# Nanobody substitutions at a helix and strand of ARAD1C25916p

A phenylalanine projects from a helix at the heart of this site on ARAD1C25916p, a protein from Saccharomycetales yeasts, with a β-strand running alongside. The binder was a 121-residue nanobody. All structures and binding changes described here are a computational model's predictions, not observations.

Target sequence: MTNDLQYQFSVTVPFETSRQANIALKSLDPDPELKPDQLNKVLSVKGNDLCATFSAVTDRTLRVGVNSFFDNLNLVVECMDQLDTVRG

Starting nanobody: QVQLQESGGGLVQPGGSLRLSCAASGRTFRLYLVSWFRQAPGKEREFVAVAGLRLEATFYADSVQGRFTVSRDDAKNTVYLQMNSLKPEDTAVYYCAIGLNLDYDGPGAYWGQGTQVTVSA

Co-folded model of the target and the binder:
């Protein structure tokens, strides 16, 4: 039941351009959910923003999913910053 | 290096309100998450709430949902915890922590020194 995923976390990550946000979306495209009845993750781009919504059965499961997302996001953003420095 | 300074703690009666501040100084990143934790005497430290330093994100522990609210002031690199309808069970030292994810025991995370909140008649 969808109400079993009652712990929700939403984050909006602003980028300078929609192109950057879409690159981040493609880089962060999630692996298939191993346990979709315990954690659901939805990514989308709206304007220049990458939007992520997490739903989970417990706050601990939510935190694990959010941590994984931010770990990957920080790598993506670091990579973008380095490429921009080289090109600039 | 990031330094954190909590402030705004104090003594308050049950049902009262306090506003805690967590001011970040030093090098900050737009993806930083700031979380509030609390630790009462003889108990384990527990998560209270999270906010983004420069991004829109919020989440609250069940025990404070509906009573506590986080906000931020981007110009001051400060995150706030507004605590309403305070109960004696909220008595604790409140800490803020900042990091690039919610694992504040890892590298790249920083902790404040804490501010005491006491709720008693």

Residues are numbered sequentially along each chain, not by an antibody scheme. Initially, CDR1 lay near the target's Phe70, CDR2 followed its strand, and CDR3 met the helix around Asn67. Every substitution was made in the nanobody, and each design was compared with its parent, the best design up to that point.

## 1. Leu100→Met/Asn101→Lys/Leu102→Phe

In CDR3, Leu100 and Leu102 made backbone hydrogen bonds to the target's Asn74 and Asn67, respectively, while Asn101 hydrogen-bonded to its Asp71. The variant was predicted to be a far worse binder than the parent. Lys101 and Arg30 formed salt bridges with the target's Asp71 and Asp81, but both backbone bonds disappeared. Their loss may have outweighed the new charge pairs, though no single substitution could be blamed.

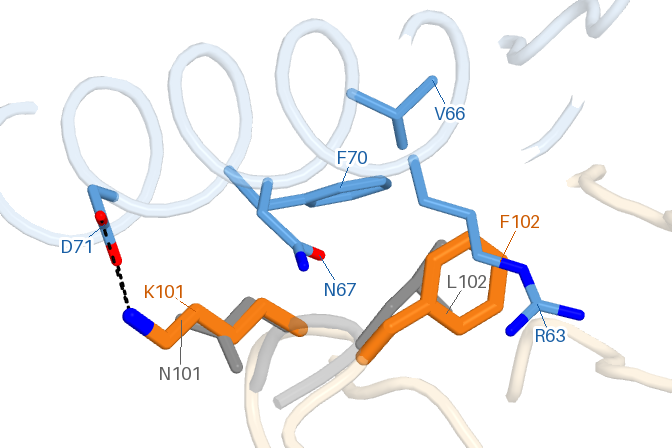
Leu102→Phe and Asn101→Lys beside target Arg63, Val66, Asn67 and Asp71, with old side chains gray, new ones orange and target residues blue. Each close-up shows one of several predicted models, with close polar atoms joined by dashes; some don't hold up in repeat predictions, and the text doesn't count them.

## 2. Ala57→Leu

Ala57 in CDR2 rested against the target's strand at Phe9 and Val11. The computed consequence for complex formation was a large loss. Leucine kept both contacts, but the nanobody's Phe59 lost touch with target Phe9, Asp59 and Leu62, suggesting that the extra bulk displaced the loop.

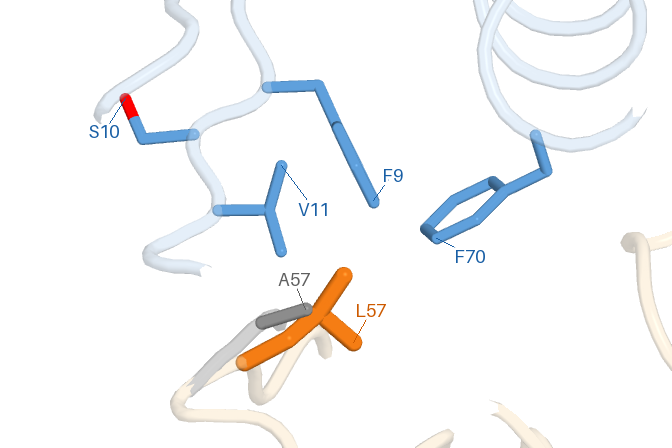
Ala57→Leu near target Phe9, Ser10, Val11 and Phe70.

## 3. Leu33→Val/Phe59→Trp/Leu102→Gly

Leu33 in CDR1 touched the target's Phe70, Phe59 in CDR2 spanned its Tyr7, Gln8, Phe9, Asp59 and Leu62, and Leu102 met its Arg63 and Val66. In simulations, the variant bound far less favorably than the parent. No reliable binding arrangement emerged. Trimming two hydrophobic side chains and enlarging another could each have spoiled the fit.

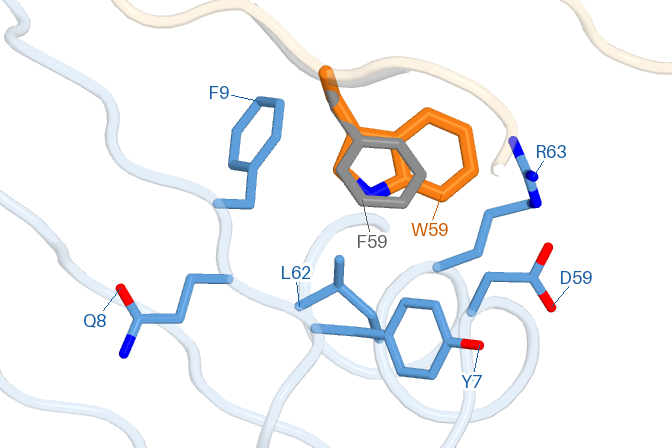
Phe59→Trp laid onto the parent's pose, near target Tyr7, Phe9, Asp59 and Leu62.

## 4. Glu56→Thr/Phe59→Tyr/Leu100→Arg

Glu56 in CDR2 paired backbone to backbone with target Thr12, Phe59 lay between the target's strand and helix, and Leu100 contacted its Asn74. This variant was a better predicted binder and became the parent. The backbone bonds at positions 56 and 100 survived. Tyr59 added a hydrogen bond to target Asp59, while Arg100 and Arg30 formed salt bridges with target Glu78 and Asp81. Matching donors and positive charges to these acidic groups plausibly helped, although the individual contributions were not separated.

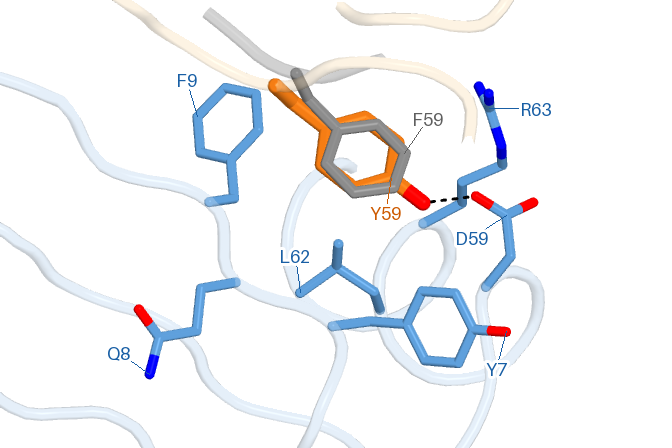
Phe59→Tyr among target Tyr7, Gln8, Phe9, Asp59 and Leu62.

## 5. Leu55→Val/Thr58→Leu/Tyr59→Ile

Within CDR2, Leu55 touched target Phe70, Thr58 paired with the backbone of target Ser10, and Tyr59 bonded to target Asp59. The predicted effect on complex formation was a large loss. Val55 met the target's Val13 instead, the Ser10 bond vanished, and Ile59 retained only target Phe9. The loop appeared to have loosened at several points together.

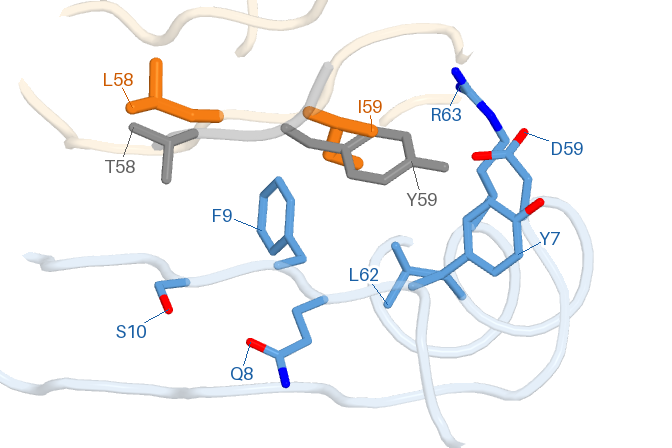
Tyr59→Ile and Thr58→Leu near target Phe9, Ser10, Asp59 and Leu62.

## 6. Tyr59→Thr

Besides its hydrogen bond, Tyr59 lay against the target's Gln8, Phe9 and Leu62. The modelled variant bound less favorably than the parent. Threonine only grazed Gln8 and Phe9, the bond between Thr58 and target Ser10 was lost, and framework Phe47 left target Arg63. A hydroxyl on so short a side chain apparently could not replace the ring's reach.

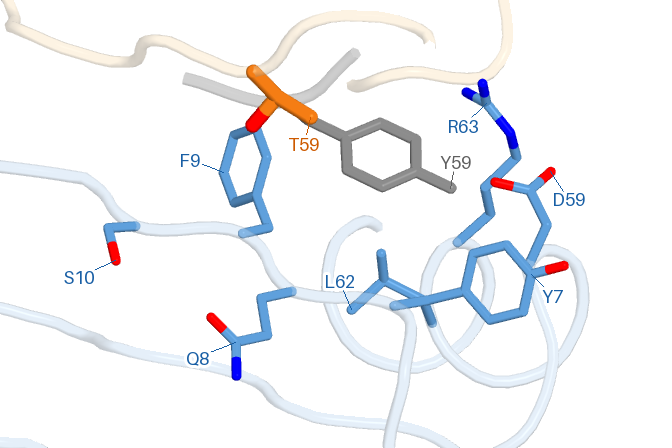
Tyr59→Thr near target Gln8, Phe9, Asp59 and Leu62.

## 7. Asn101→Glu

Asn101 sat against the target's Asn67 and hydrogen-bonded to its Asp71. The variant was expected to bind far worse than the parent, and the model could not place it with confidence. Glutamate would remove a hydrogen-bond donor and bring a negative charge toward Asp71, probably causing repulsion.

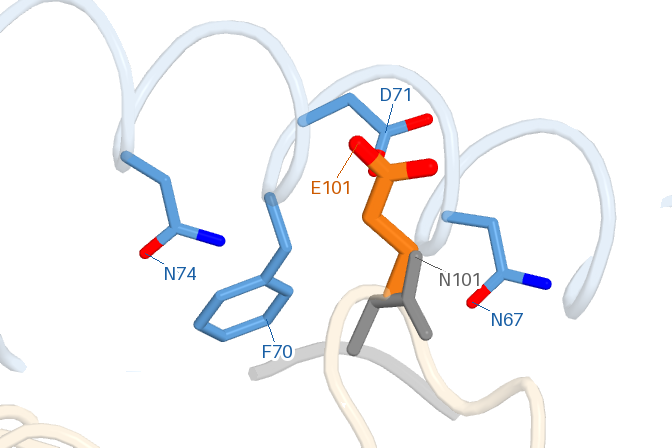
Asn101→Glu laid onto the parent's pose, beside target Asn67, Phe70, Asp71 and Asn74.

## 8. Arg54→Leu

Arg54 in CDR2 only brushed the target's Pro14. The computed result was a gain in binding, and the substitution was carried forward. Leucine was just as peripheral. Elsewhere, Leu31 gained contact with target Asn74 and Arg100 lost its salt bridge to target Glu78. These changes did not clearly explain the improvement.

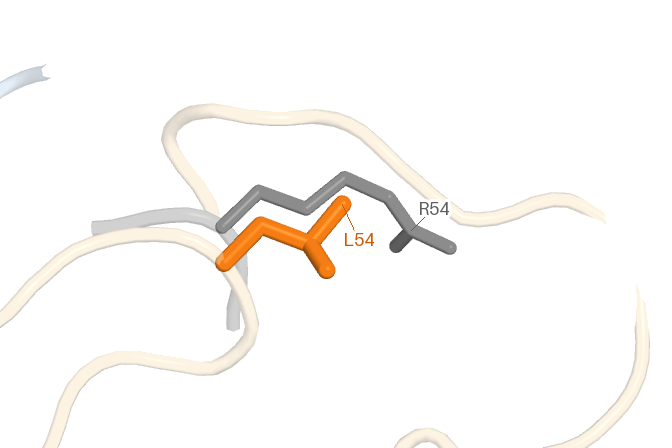
Arg54→Leu, with no target residue close enough to be drawn.

## 9. Leu33→Arg

Leu33 leaned on the ring of the target's Phe70. In simulations, the variant bound far less favorably than the parent and had no dependable docking position. A long, charged side chain was probably hard to bury against this hydrophobic surface.

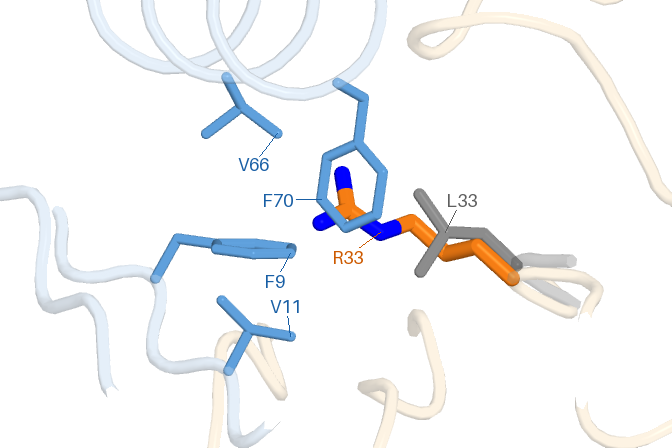
Leu33→Arg laid onto the parent's pose, near target Phe9, Val11, Val66 and Phe70.

## 10. Asn101→Gly

Asn101 linked CDR3 to the target's Asn67 and Asp71. The variant was a far worse predicted binder than the parent. Glycine hardly reached the helix, and although Arg100 formed a salt bridge with Asp71, Thr58 lost its bond to target Ser10. Since removing the side chain also hurt, asparagine seemed to supply something useful beyond avoiding repulsion.

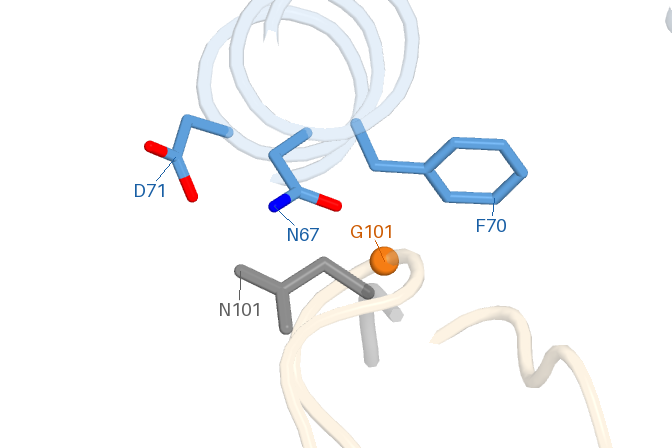
Asn101→Gly beside target Asn67, Phe70 and Asp71.

## 11. Leu31→Thr

Leu31 in CDR1 covered the target's Leu73, Asn74 and Val77. The predicted consequence was a gain, and this design became the parent. Threonine gave up Val77 but reached target Phe70 and hydrogen-bonded to Asn74, while Leu33 gained target Phe9. A compact side chain with both a methyl and a hydroxyl seemed to suit this partly polar stretch of helix.

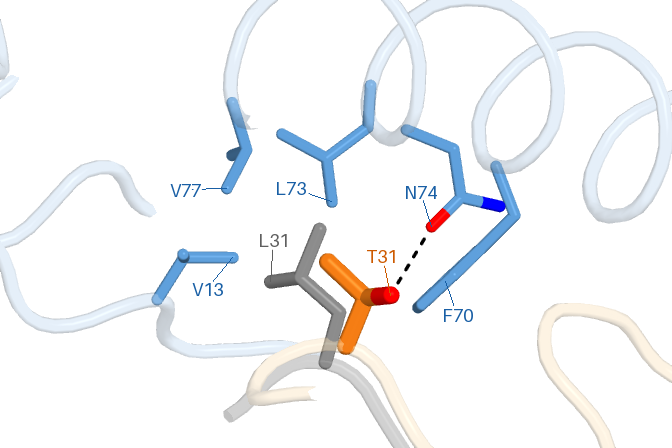
Leu31→Thr near target Phe70, Leu73, Asn74 and Val77.

## 12. Arg30→Lys/Leu33→Ile/Tyr59→Leu

Arg30 in CDR1 touched target Val77 and formed a salt bridge with Asp81, Leu33 joined target Phe9 and Phe70, and Tyr59 bonded to target Asp59. The modelled variant bound far less favorably than the parent. The nanobody shifted, leaving Lys30 without a stable partner, Ile33 on Phe70 alone and Leu59 on Phe9 alone. Preserving charge or hydrophobicity was apparently not enough, though the substitutions' effects could not be disentangled.

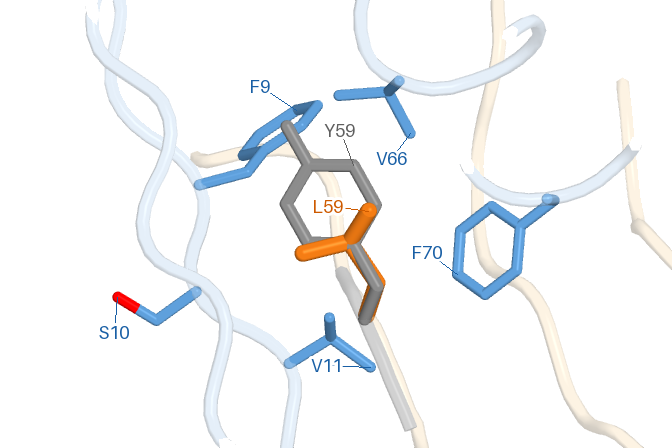
Tyr59→Leu near target Phe9, Ser10, Val11, Val66 and Phe70, with the parent laid onto the new pose.

## 13. Leu102→His

Leu102 rested on the target's Val66, with its backbone bonded to target Asn67. The variant was predicted to be a far worse binder than the parent, and its placement was uncertain. A flat, polar ring was probably a poor substitute for leucine against valine.

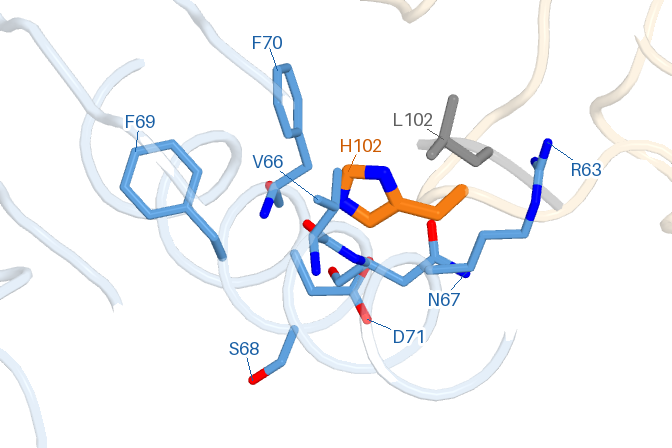
Leu102→His laid onto the parent's pose, near target Arg63, Val66, Asn67 and Phe70.

## 14. Leu102→Asp

The same leucine provided CDR3's hydrophobic contact with target Val66. The computed consequence was a large loss, with no convincing complex. Although target Arg63 was nearby, any attraction to it seemingly could not repay the cost of placing a carboxylate on a nonpolar patch.

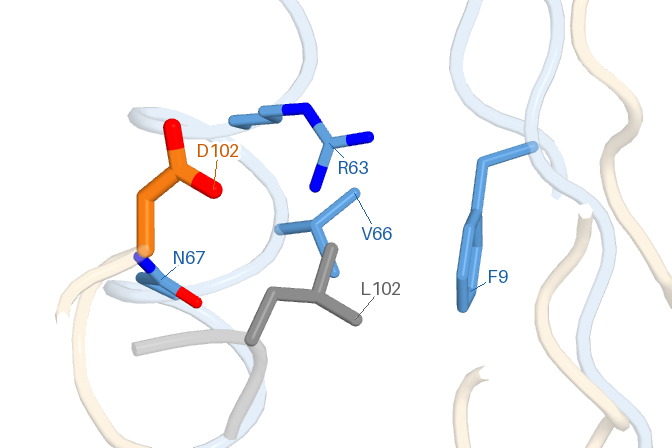
Leu102→Asp laid onto the parent's pose, near target Phe9, Arg63, Val66 and Asn67.

## 15. Thr56→Ile

Thr56 held target Thr12 through a backbone hydrogen bond. In simulations, the variant bound far less favorably than the parent, with no trustworthy binding mode. The contacts did not explain this, since isoleucine has the same backbone. Both glutamate and threonine had supported the pairing, so the position may prefer a polar side chain.

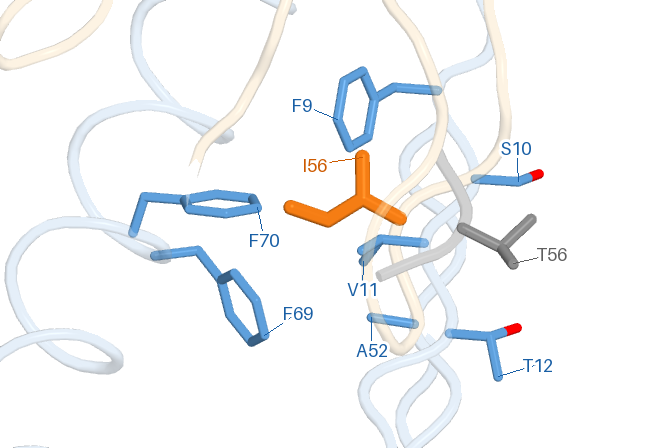
Thr56→Ile laid onto the parent's pose, near target Ser10, Val11 and Thr12.

## 16. Ala57→Asn

In this parent, Ala57 only skimmed the target's Phe9, Ser10 and Val11. The variant was expected to bind far worse. Asparagine pressed against Phe9 and Val11, and Arg100 regained target Glu78, but Thr58 lost its bond to Ser10. As with leucine, a larger residue here seemed to disturb its neighbors along the strand.

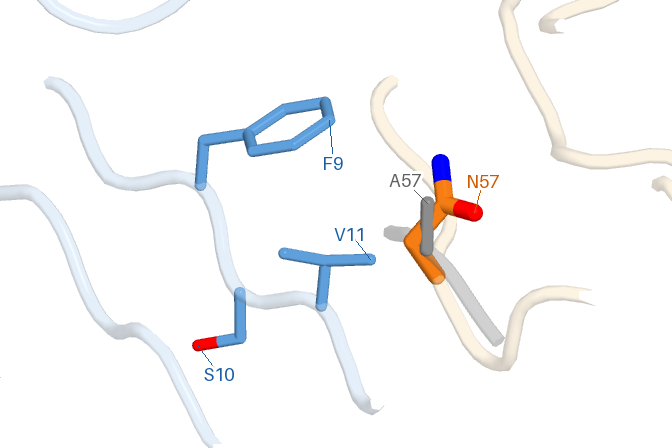
Ala57→Asn beside target Phe9, Ser10 and Val11.

## 17. Asn101→Leu

The amide of Asn101 served as a hydrogen-bond partner for target Asp71. The predicted effect was a large loss, and the model settled on no clear arrangement. Leucine is similar in size but cannot donate that bond. Together with the glutamate and glycine results, this pointed to a need for the amide itself.

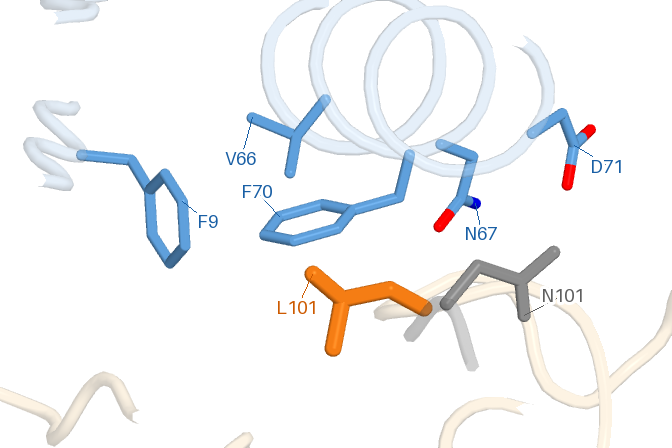
Asn101→Leu laid onto the parent's pose, near target Asn67, Phe70 and Asp71.

## 18. Thr31→Val

Thr31 touched the target's Phe70 and Leu73 and hydrogen-bonded to its Asn74. The modelled variant bound far less favorably than the parent. Valine kept the hydrophobic contacts but lost Asn74, while Leu33 and Leu55 lost target Phe9 and Val11, respectively. Because valine nearly matches threonine in shape, the hydroxyl was the likely source of threonine's advantage.

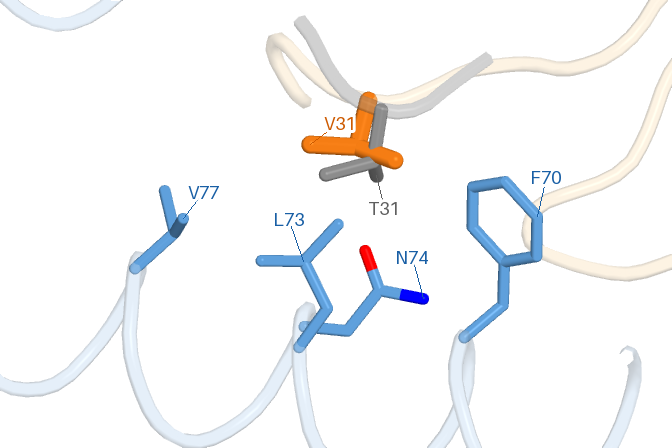
Thr31→Val near target Phe70, Leu73, Asn74 and Val77.

## 19. Leu54→Phe

Leu54 lay at the fringe of the interface, near target Pro14. The variant was predicted to be about as good a binder as the parent, which was retained. Phenylalanine made equally little contact, and Leu33 lost target Phe9. There was probably room for either hydrophobic residue.

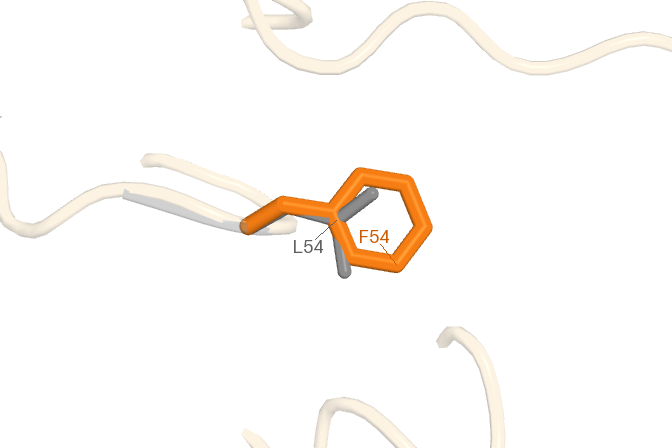
Leu54→Phe, with no target residue near enough to be shown.

## The resulting nanobody

Design 11 was the best overall, carrying Leu31→Thr/Arg54→Leu/Glu56→Thr/Phe59→Tyr/Leu100→Arg. It was predicted to bind far better than the starting nanobody, with a confidently modelled interface.

Final sequence: QVQLQESGGGLVQPGGSLRLSCAASGRTFRTYLVSWFRQAPGKEREFVAVAGLLLTATYYADSVQGRFTVSRDDAKNTVYLQMNSLKPEDTAVYYCAIGRNLDYDGPGAYWGQGTQVTVSA

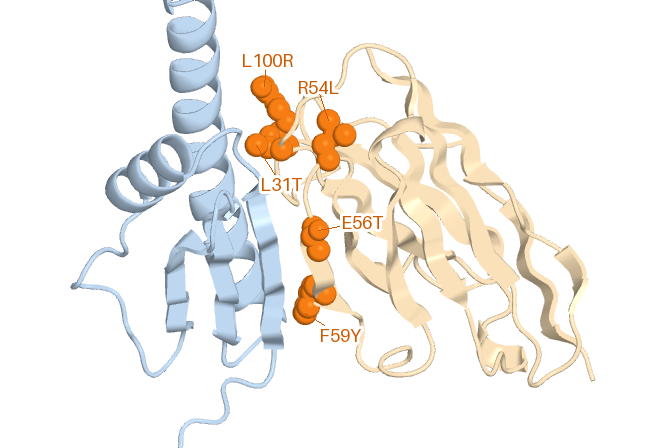
The final complex, with the target pale blue, the nanobody pale orange and side chains that differ from the start as orange spheres.

## What the target favors

The predictions favored a hydrophobic center bordered by well-placed hydrogen bonds. Nanobody Leu33, Val50 and Leu55 covered the patch formed by target Phe9, Val11, Val13 and Phe70, and Leu102 covered target Val66. Along the target's strand, the preferred arrangement was backbone pairing through Thr56 and Thr58, a small alanine between them, and an aromatic residue at 59, with tyrosine able to reach target Asp59.

On the helix, the model favored Thr31's hydroxyl for target Asn74, Asn101's amide for target Asp71, and backbone bonds from positions 100 and 102 to target Asn74 and Asn67. Arg30 complemented target Asp81, whereas Arg100's salt bridge to target Glu78 appeared dispensable. Peripheral position 54 accepted leucine or phenylalanine.

The predictions argued against bulk at nanobody position 57, isoleucine at 56, a short side chain at 59, arginine at 33, polar or charged residues at 102, and losing the hydrogen-bonding groups at 31 and 101.